Side-chain choices in a nanobody against a bacterial PRD domain-containing protein

How does a small antibody domain hold a surface that is greasy in the middle and charged around it? Oily side chains must fill the greasy part without leaving gaps, while polar ones must find partners at the edge instead of being buried without them. The target here is the PRD domain-containing protein from Clostridium gasigenes, and the sequence shown may be only one domain of it. The binder is a nanobody, which meets its target mainly through three loops, CDR1, CDR2 and CDR3. All structures and all effects on binding described here are computed, read from a structure prediction model's view of the interface; none has been measured.

Target sequence: MNINERVILLKQLQVISRNNYEALNSIINLIENSFNIDLSKENGEMFITHLSAVFSRDEKGEEINSLDESLLEEIYTNEYYNKAEAILKDIKEKVNYKIKKAEDSFIILHLCTLLGAVK
Starting nanobody: QVQLQESGGGLVQPGGSLRLSCAASGDVDSIPRIGWYRQSPGKQRELVATISILGVTTHVYSVKGRFTISRENAKNAWYLQMNSLKPEDTGVYYCHALDFKNEESWGQGTQVTVSS

The predicted pose of the binder on its target:
Amino acid sequence: MNINERVILLKQLQVISRNNYEALNSIINLIENSFNIDLSKENGEMFITHLSAVFSRDEKGEEINSLDESLLEEIYTNEYYNKAEAILKDIKEKVNYKIKKAEDSFIILHLCTLLGAVK
Amino acid sequence: QVQLQESGGGLVQPGGSLRLSCAASGDVDSIPRIGWYRQSPGKQRELVATISILGVTTHVYSVKGRFTISRENAKNAWYLQMNSLKPEDTGVYYCHALDFKNEESWGQGTQVTVSS
Repeated sequence: MNINERVILLKQLQVISRNNYEALNSIINLIENSFNIDLSKENGEMFITHLSAVFSRDEKGEEINSLDESLLEEIYTNEYYNKAEAILKDIKEKVNYKIKKAEDSFIILHLCTLLGAVK
Repeated sequence: QVQLQESGGGLVQPGGSLRLSCAASGDVDSIPRIGWYRQSPGKQRELVATISILGVTTHVYSVKGRFTISRENAKNAWYLQMNSLKPEDTGVYYCHALDFKNEESWGQGTQVTVSS
């Protein structure tokens, strides 16, 4: 199942809201066309699924705990950290969700896996 | 909530090999770190190996070079390849996950017995 079909299925099963669906489509376009990252592989599906959960948590007013210290260190030392942070900034500008700081580290973690898979 | 199920345990002779599997299900968007722990009779549960979603692994000294943790993202599954098994590796092996809510989940365990 490709990434676009995955997002459509989530909406049809009413797992995600219309606003969530539209945000995901905007981010898919941003990632693929502005950053030339292929989301068709398993890491792309995982990333989009994670983002859908981030947006749903914001819609519900739910919060998460911060990422544990050892994983934070892995992120900060990852060779793709600066690029992942730049992509996250563009995601935040593209969507109408208030992505809380605790979510940033998890999104960067996923972006690092996407950027590493391109190699 | 994440549910974990281990498999692949059993009885093996010293020097033998086993491959443990851990499958995650339930409310999973991603698991940032998974680990294998073991508990020998009369001892505390101890860490064996971890792997992060970035692919960074750790192995405790007593299993280095013999055990290899790996992951298969497409199947939402993780493995512990155990080679050159010794009687002291006998115990119940538990899969452990830390989810994106920083909540811990444990499997029910799978028995590994190394004996002639």

Residues are numbered sequentially along each chain as shown, not by an antibody scheme. The target's greasy patch is formed by helix residues Leu71, Phe106, Leu109 and Cys112. Acidic Asp68 and Glu74 lie close by, as does a loop containing Asn65 and Ser66. In the starting nanobody, Ile53 and Leu54 of CDR2 and Phe100 of CDR3 cover the greasy patch, Arg33 of CDR1 pairs with Asp68, and Asn102 of CDR3 reaches the loop. This design is the first template; a later design replaces it only if its predicted binding is better.

1. Is there any predicted binding benefit from Arg33→Gly/Leu54→Lys? In the template, Arg33 in CDR1 forms a salt bridge with the target's Asp68, hydrogen-bonds to Ser70 and lies against Leu71. Leu54 in CDR2 packs against Glu74, Leu109 and Cys112. Result: None. It is a large predicted liability, and the template stays. The model settles on no reliable placement, so no new contacts can be read. Glycine has no side chain with which to replace arginine's contacts, and lysine puts a charge beside greasy neighbors; either could plausibly contribute.

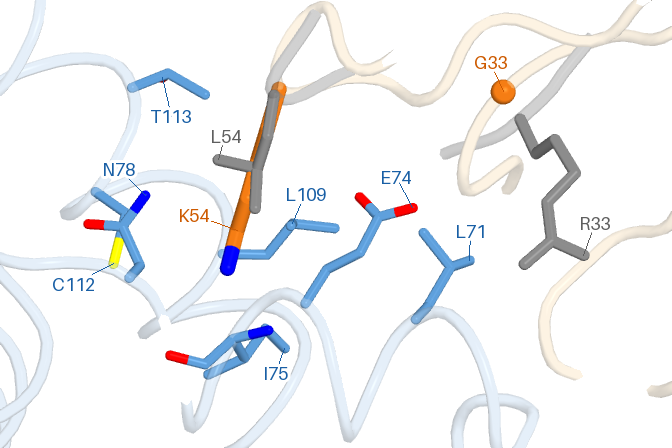
Close-up of Arg33→Gly/Leu54→Lys, with the old side chains gray, the new ones orange and the target's Leu71, Glu74, Ile75, Asn78, Leu109, Cys112 and Thr113 blue. Here and below, any dashes link polar atoms that lie close in one sampled model; the text counts only contacts that most of the models share.

2. Does Arg33→Tyr/Phe100→Val reduce predicted binding to the target? Arg33 has the Asp68, Ser70 and Leu71 contacts just described. Phe100, in CDR3, packs against the target's His50, Phe106 and His110. Result: Yes, it reduces it, and the template is kept. The interface is not modelled with confidence. Tyrosine cannot supply arginine's positive charge, and valine is much smaller than phenylalanine, so a lost charge pair and a poorly filled pocket are both possible causes.

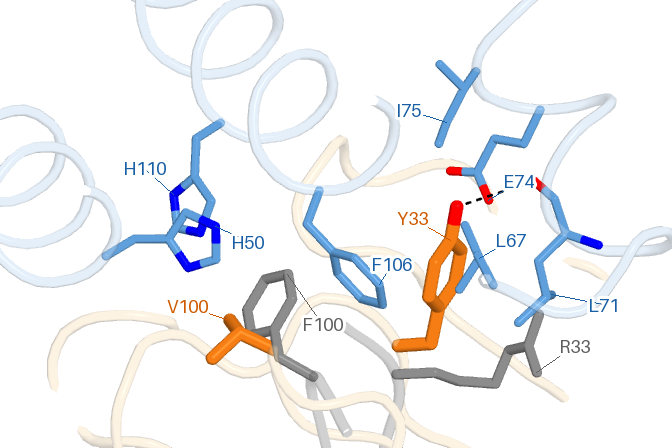
Close-up of Arg33→Tyr/Phe100→Val with the target's His50, Leu67, Leu71, Glu74, Ile75, Phe106 and His110.

3. Is the Leu54→Arg/Asp99→Ser variant worse at binding the target, by prediction, than the template? Leu54 sits against Glu74, Leu109 and Cys112, while Asp99 in CDR3 makes only slight contact with Phe106. Result: Yes, it is far worse, and the template is unchanged. No dependable arrangement emerges. Arginine might have been expected to pair with Glu74, but its charge probably sits poorly beside Leu109 and Cys112. The share owed to Asp99→Ser is unknown.

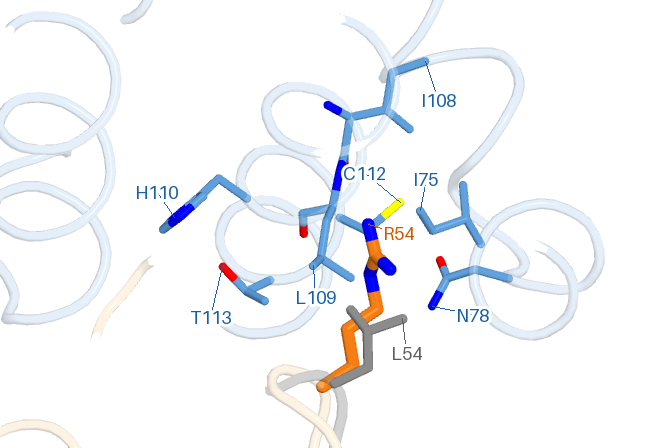
Close-up of Leu54→Arg with the target's Ile75, Asn78, Ile108, Leu109, His110, Cys112 and Thr113.

4. Does Leu54→Val/Asn102→Tyr bring about stronger predicted binding than the template's? Leu54 still covers Glu74, Leu109 and Cys112. Asn102, in CDR3, packs against Asn65, and its side chain hydrogen-bonds to the backbone of Ser66. Result: No, predicted binding weakens greatly, and the template remains. The new contacts cannot be trusted. Valine is greasy but shorter than leucine, and tyrosine is far bulkier than asparagine, so a problem of size at one or both positions is a reasonable inference.

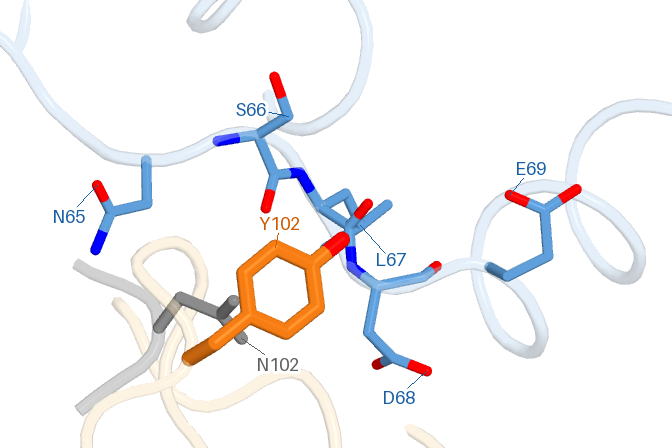
Close-up of Asn102→Tyr with the target's Asn65, Ser66, Leu67, Asp68 and Glu69.

5. Is there any predicted binding benefit from Asp29→Ser/Pro32→Phe? Both residues are in CDR1. Asp29 packs against the target's His50 and forms a salt bridge with its Arg57; Pro32 rests on Phe106 and Leu109. Result: None. It is a predicted liability, and the template holds its place. The model is unsure how this variant docks. Serine gives up the charge that pairs with Arg57, and phenylalanine may be too large for proline's place, but the two effects cannot be separated.

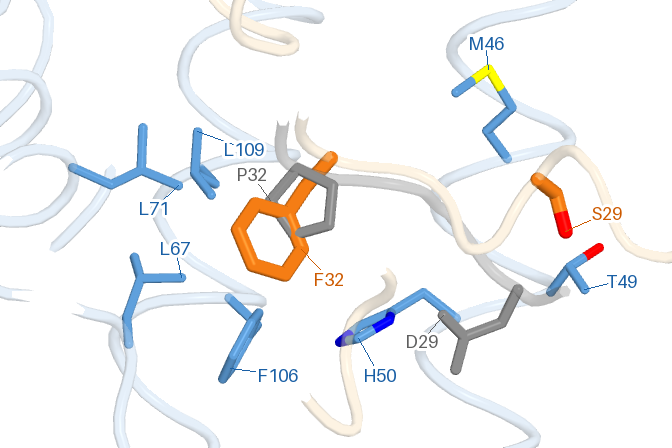
Close-up of Asp29→Ser/Pro32→Phe with the target's Met46, Thr49, His50, Leu67, Leu71, Phe106 and Leu109.

6. Does Asp29→Arg/Val56→Lys reduce predicted binding to the target? Asp29 has its contacts with His50 and Arg57, and Val56 in CDR2 packs against Glu74. Result: No, it increases it, and this design becomes the template, carrying Arg29 and Lys56. Arg29 now forms a salt bridge with the target's Glu42 and packs against Met46. Lys56 stays against Glu74, and Asn102 adds a hydrogen bond to the backbone of Asn65. Both new side chains place positive charge near an acid, which plausibly helps, though neither was tested alone.

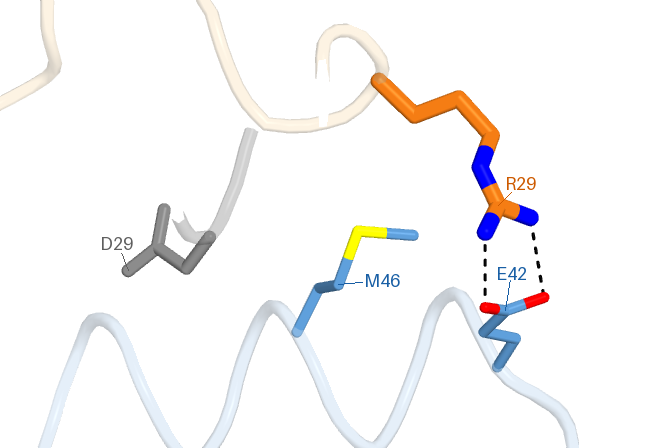
Close-up of Asp29→Arg with the target's Glu42 and Met46.

7. Is the Arg29→Lys/Pro32→Ala variant worse at binding the target, by prediction, than the template? Arg29 pairs with Glu42 and packs against Met46; Pro32 lies on Phe106 and Leu109. Result: Yes, it is worse, and Arg29 and Pro32 stay. Lys29 keeps both of arginine's contacts. Ala32, however, only grazes Leu71 and Leu109, and Asn102 loses its packing on Asn65 and its hydrogen bond to that residue's backbone. The thinner contact from the small alanine is the more visible loss, although the lysine is not cleared of blame.

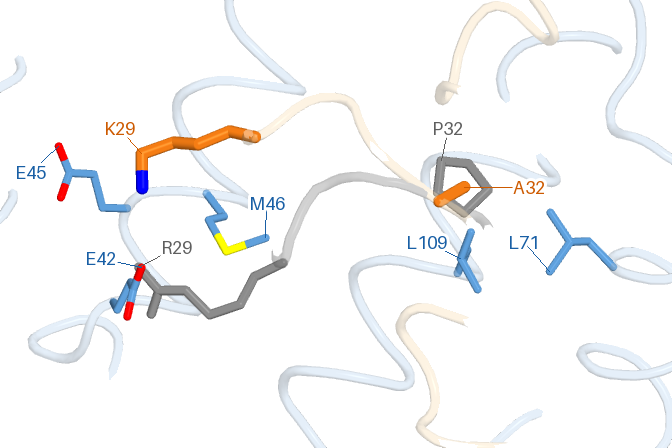
Close-up of Arg29→Lys/Pro32→Ala with the target's Glu42, Glu45, Met46, Leu71 and Leu109.

8. Does Arg29→Asn/Leu54→Trp bring about stronger predicted binding than the template's? Arg29 has its Glu42 salt bridge and Met46 packing. Leu54 now touches Thr113 as well as Glu74, Leu109 and Cys112. Result: No, predicted binding weakens greatly, and the template is retained. The computed pose is too uncertain to interpret. Asparagine has no charge to offer Glu42, and tryptophan is much larger than leucine; either may be at fault.

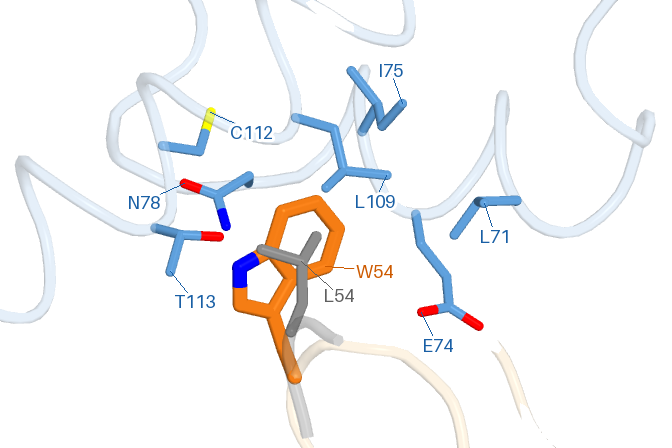
Close-up of Leu54→Trp with the target's Leu71, Glu74, Ile75, Asn78, Leu109, Cys112 and Thr113.

9. Is there any predicted binding benefit from Ile53→Glu/Asn102→Phe? Ile53, in CDR2, packs against Leu109 and Thr113. Asn102 hydrogen-bonds to the backbones of Asn65 and Ser66 and packs against Asn65 and Phe106. Result: None. It is a severe predicted liability, and the template survives. No trustworthy contacts replace the old ones. Glutamate brings a negative charge to a greasy spot, and phenylalanine cannot make asparagine's side-chain hydrogen bonds, so both changes look unfavorable on simple chemical grounds.

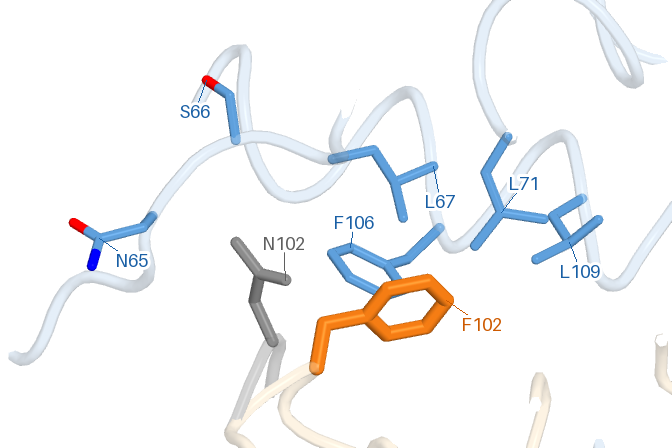
Close-up of Asn102→Phe with the target's Asn65, Ser66, Leu67, Leu71, Phe106 and Leu109.

10. Does Leu98→Arg/Asn102→Arg reduce predicted binding to the target? Both positions are in CDR3. Leu98 makes slight contact with Leu67 and Leu71, while Asn102 has the loop contacts described above. Result: No, it increases it, and both arginines enter the template. Arg102 keeps the hydrogen bond to the backbone of Ser66, while Arg98 finds no steady partner. Leu54 gains packing on Ile75 and Phe100 on Leu67, but Pro32 leaves Phe106 and Leu109, and Phe100 leaves His50. Added positive charge near an acidic target may help, but the mixed contacts do not fully explain the gain.

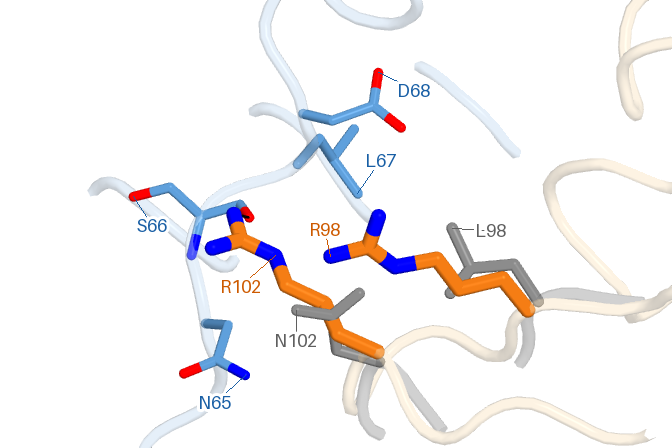
Close-up of Leu98→Arg/Asn102→Arg with the target's Asn65, Ser66, Leu67 and Asp68.

11. Is the Ser30→Asn/Arg33→Val variant worse at binding the target, by prediction, than the template? Ser30, in CDR1, is only lightly in contact with Met46 and His50. Arg33 now forms salt bridges with both Asp68 and Glu74 and hydrogen-bonds to Ser70. Result: Yes, it is far worse, and the template stands. The variant's interface is left unresolved. Valine cannot pair with either acid, which is a likely part of the loss, though Ser30→Asn may add to it.

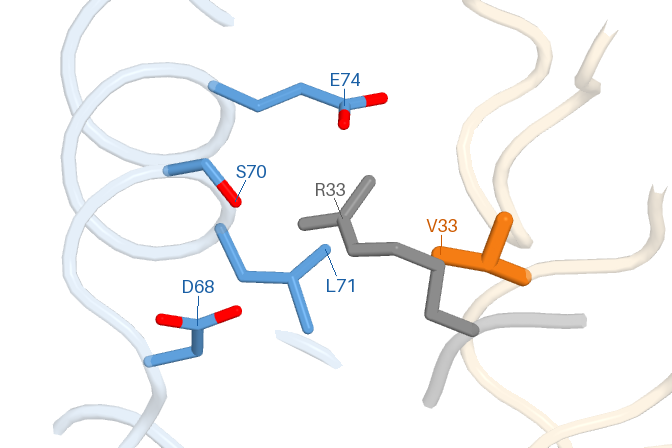
Close-up of Arg33→Val with the target's Asp68, Ser70, Leu71 and Glu74.

12. Does Arg29→Ser/Pro32→Tyr bring about stronger predicted binding than the template's? Arg29 has shifted, and its side chain now hydrogen-bonds to Asn43 and to the backbone of Glu42. Pro32 merely brushes Leu71. Result: No, predicted binding weakens greatly, and the template is not replaced. The model offers no firm docking. Serine is too short to stand in for arginine's reach, and tyrosine adds considerable bulk at position 32; the pair does not show which matters more.

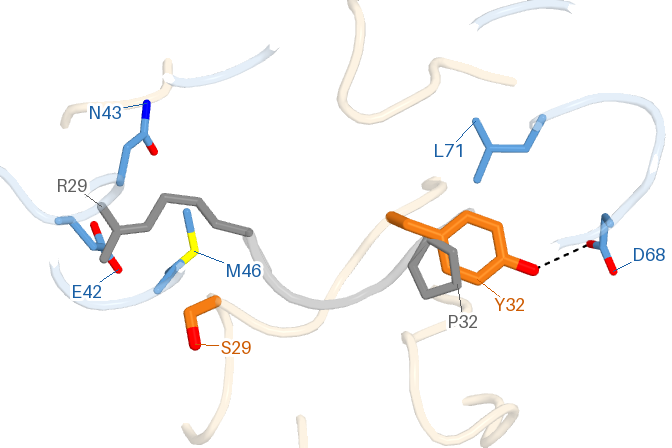
Close-up of Arg29→Ser/Pro32→Tyr with the target's Glu42, Asn43, Met46, Asp68 and Leu71.

13. Is there any predicted binding benefit from Arg29→Asp/Ser52→Ile? Arg29 has its hydrogen bonds to Asn43 and the backbone of Glu42. Ser52, in CDR2, hydrogen-bonds to Glu74. Result: None. It is a heavy predicted liability, and the template is untouched. Confidence in the pose is lost. Aspartate would bring a negative charge near acidic Glu42, and isoleucine cannot form serine's side-chain hydrogen bond, so the drop is chemically plausible on both counts.

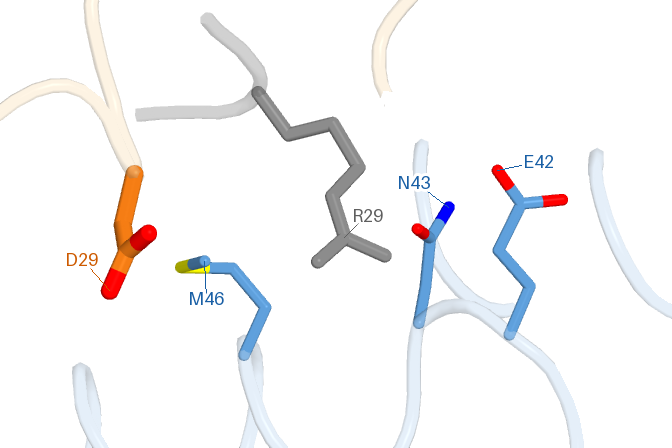
Close-up of Arg29→Asp with the target's Glu42, Asn43 and Met46.

14. Does Arg29→Phe/Pro32→Ser reduce predicted binding to the target? Arg29 has the same hydrogen bonds to Asn43 and the Glu42 backbone, and Pro32 has only its faint touch on Leu71. Result: No, it increases it, and Phe29 and Ser32 join the template. Phe29 packs against Glu45, Met46 and Thr49, and its backbone hydrogen-bonds to His50. Ser32 touches Leu71 as lightly as proline did. Ile53 gains Met46, framework residue Asn73 gains Glu42, and Phe100 gains Leu71, while Asp27 lets go of Met46. Aromatic packing at position 29 is the likeliest source of the gain, though the serine's share is untested.

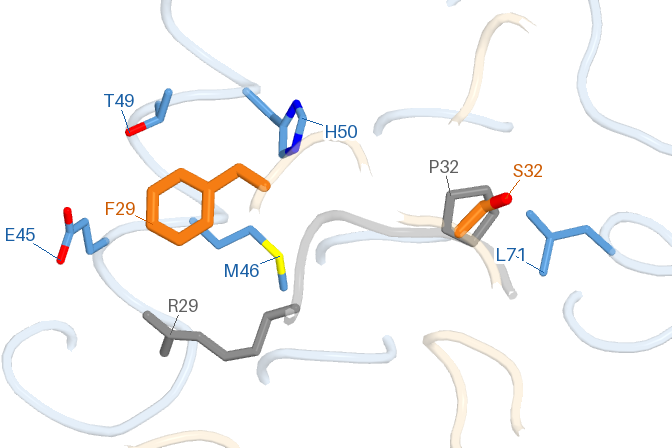
Close-up of Arg29→Phe/Pro32→Ser with the target's Glu45, Met46, Thr49, His50 and Leu71.

15. Is the Phe29→His/Ile53→Asn variant worse at binding the target, by prediction, than the template? Phe29 packs against Glu45, Met46 and Thr49, with its backbone bonded to His50. Ile53 covers Met46, Leu109 and Thr113. Result: Yes, it is far worse, and the template keeps both residues. Nothing reliable can be read from the new pose. Histidine and asparagine are both more polar than the residues they replace, which probably suits these greasy contacts poorly.

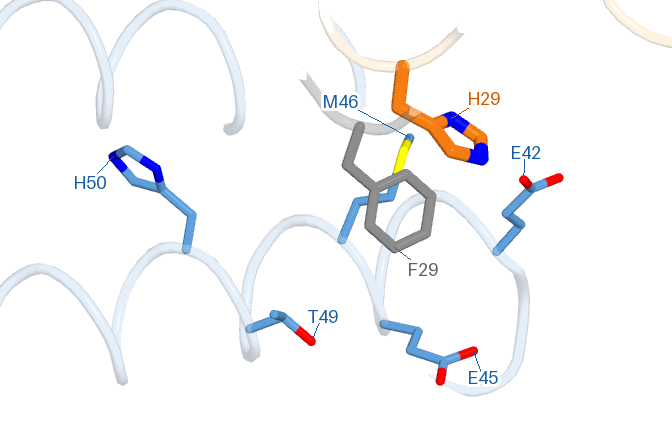
Close-up of Phe29→His with the target's Glu42, Glu45, Met46, Thr49 and His50.

16. Does Ile53→Leu/Phe100→Met bring about stronger predicted binding than the template's? Ile53 has Met46, Leu109 and Thr113; Phe100 now covers Leu67, Leu71, Phe106, Leu109 and His110. Result: No, predicted binding weakens greatly, and the template is kept. Leu53 gives up Met46 for His110. Met100 holds Phe106 and picks up His50 and Ile64, but drops the other four. Phe29 loses its backbone bond to His50, and Asn73 trades Glu42 for Lys119. Lys101 and Arg102 gain hydrogen bonds to Asn65 and Ser66, apparently without compensating. Greasiness alone seems insufficient; side-chain shape probably matters too.

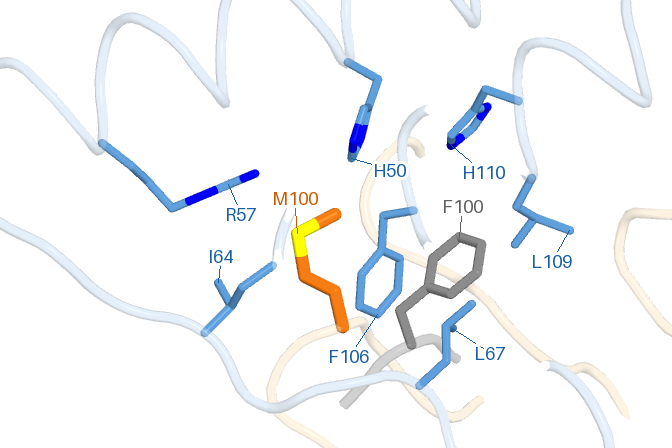
Close-up of Phe100→Met with the target's His50, Arg57, Ile64, Leu67, Phe106, Leu109 and His110.

17. Is there any predicted binding benefit from Phe29→Tyr/Lys56→Asn? Phe29 has its packing on Glu45, Met46 and Thr49 and its backbone bond to His50, while Lys56 packs against Glu74. Result: No benefit, no harm; the prediction is about level, and the template stays as it is. Tyr29 retains every phenylalanine contact and adds a hydrogen bond to Glu45. Asn56 still packs against Glu74 and hydrogen-bonds to it, and Arg33 forms a salt bridge with Glu74. The contacts do not explain why these additions bring no predicted gain.

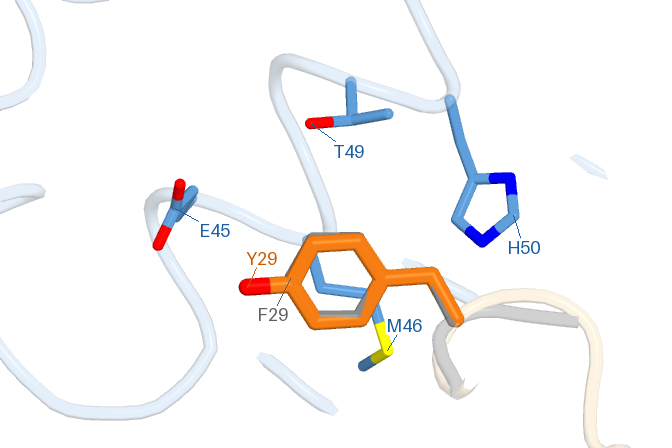
Close-up of Phe29→Tyr with the target's Glu45, Met46, Thr49 and His50.

The best design overall is therefore the one carrying Phe29, Ser32, Lys56, Arg98 and Arg102, with predicted binding far better than that of the starting nanobody and a confidently modelled interface.

Best design: QVQLQESGGGLVQPGGSLRLSCAASGDVFSISRIGWYRQSPGKQRELVATISILGKTTHVYSVKGRFTISRENAKNAWYLQMNSLKPEDTGVYYCHARDFKREESWGQGTQVTVSS

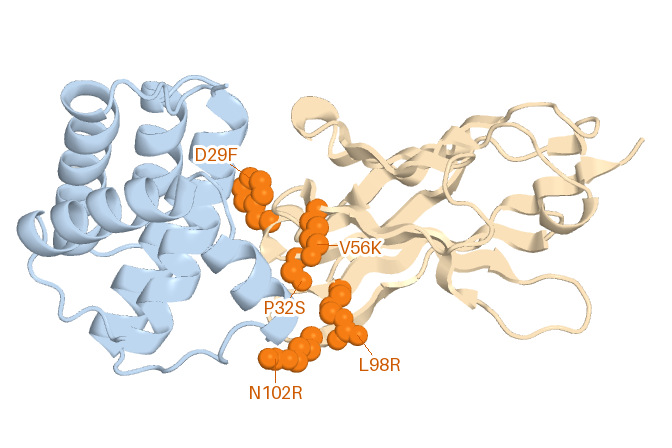
The whole complex, with the target pale blue, the binder pale orange and the side chains that differ from the start shown as orange spheres.

What does this target want from a binder? The predictions favor a greasy core with polar contacts around it. Position 29 favors an aromatic side chain over Glu45, Met46 and Thr49: phenylalanine and tyrosine come out level, arginine served well in an earlier template, and the small or polar replacements all came with losses, though always beside a second mutation. Positions 53 and 54 favor isoleucine and leucine against Leu109 and its neighbors; charged, polar or resized substitutes there all belonged to much weaker predicted designs. Position 100 favors phenylalanine, since neither valine nor methionine held up in its pair.

Around that core, Ser52 is worth keeping for its hydrogen bond to Glu74, and position 56 accepts lysine or asparagine beside the same acid. At position 102, a side chain that can hydrogen-bond to the Ser66 backbone is favored, arginine above all, while tyrosine and phenylalanine are best avoided. Arg33 is prudent to retain: it is not among the main contacts of the best design, yet every design that replaced it was predicted to be weaker. Position 32 depends on its surroundings: serine is accepted where proline was barely in contact, while the bulky aromatics fell in both designs that tried them. The benefit of Arg98 remains unproven, because it arrived with Arg102 and has no steady contact of its own. Since every design changed two residues at once, these preferences are best treated as predictions to test one mutation at a time.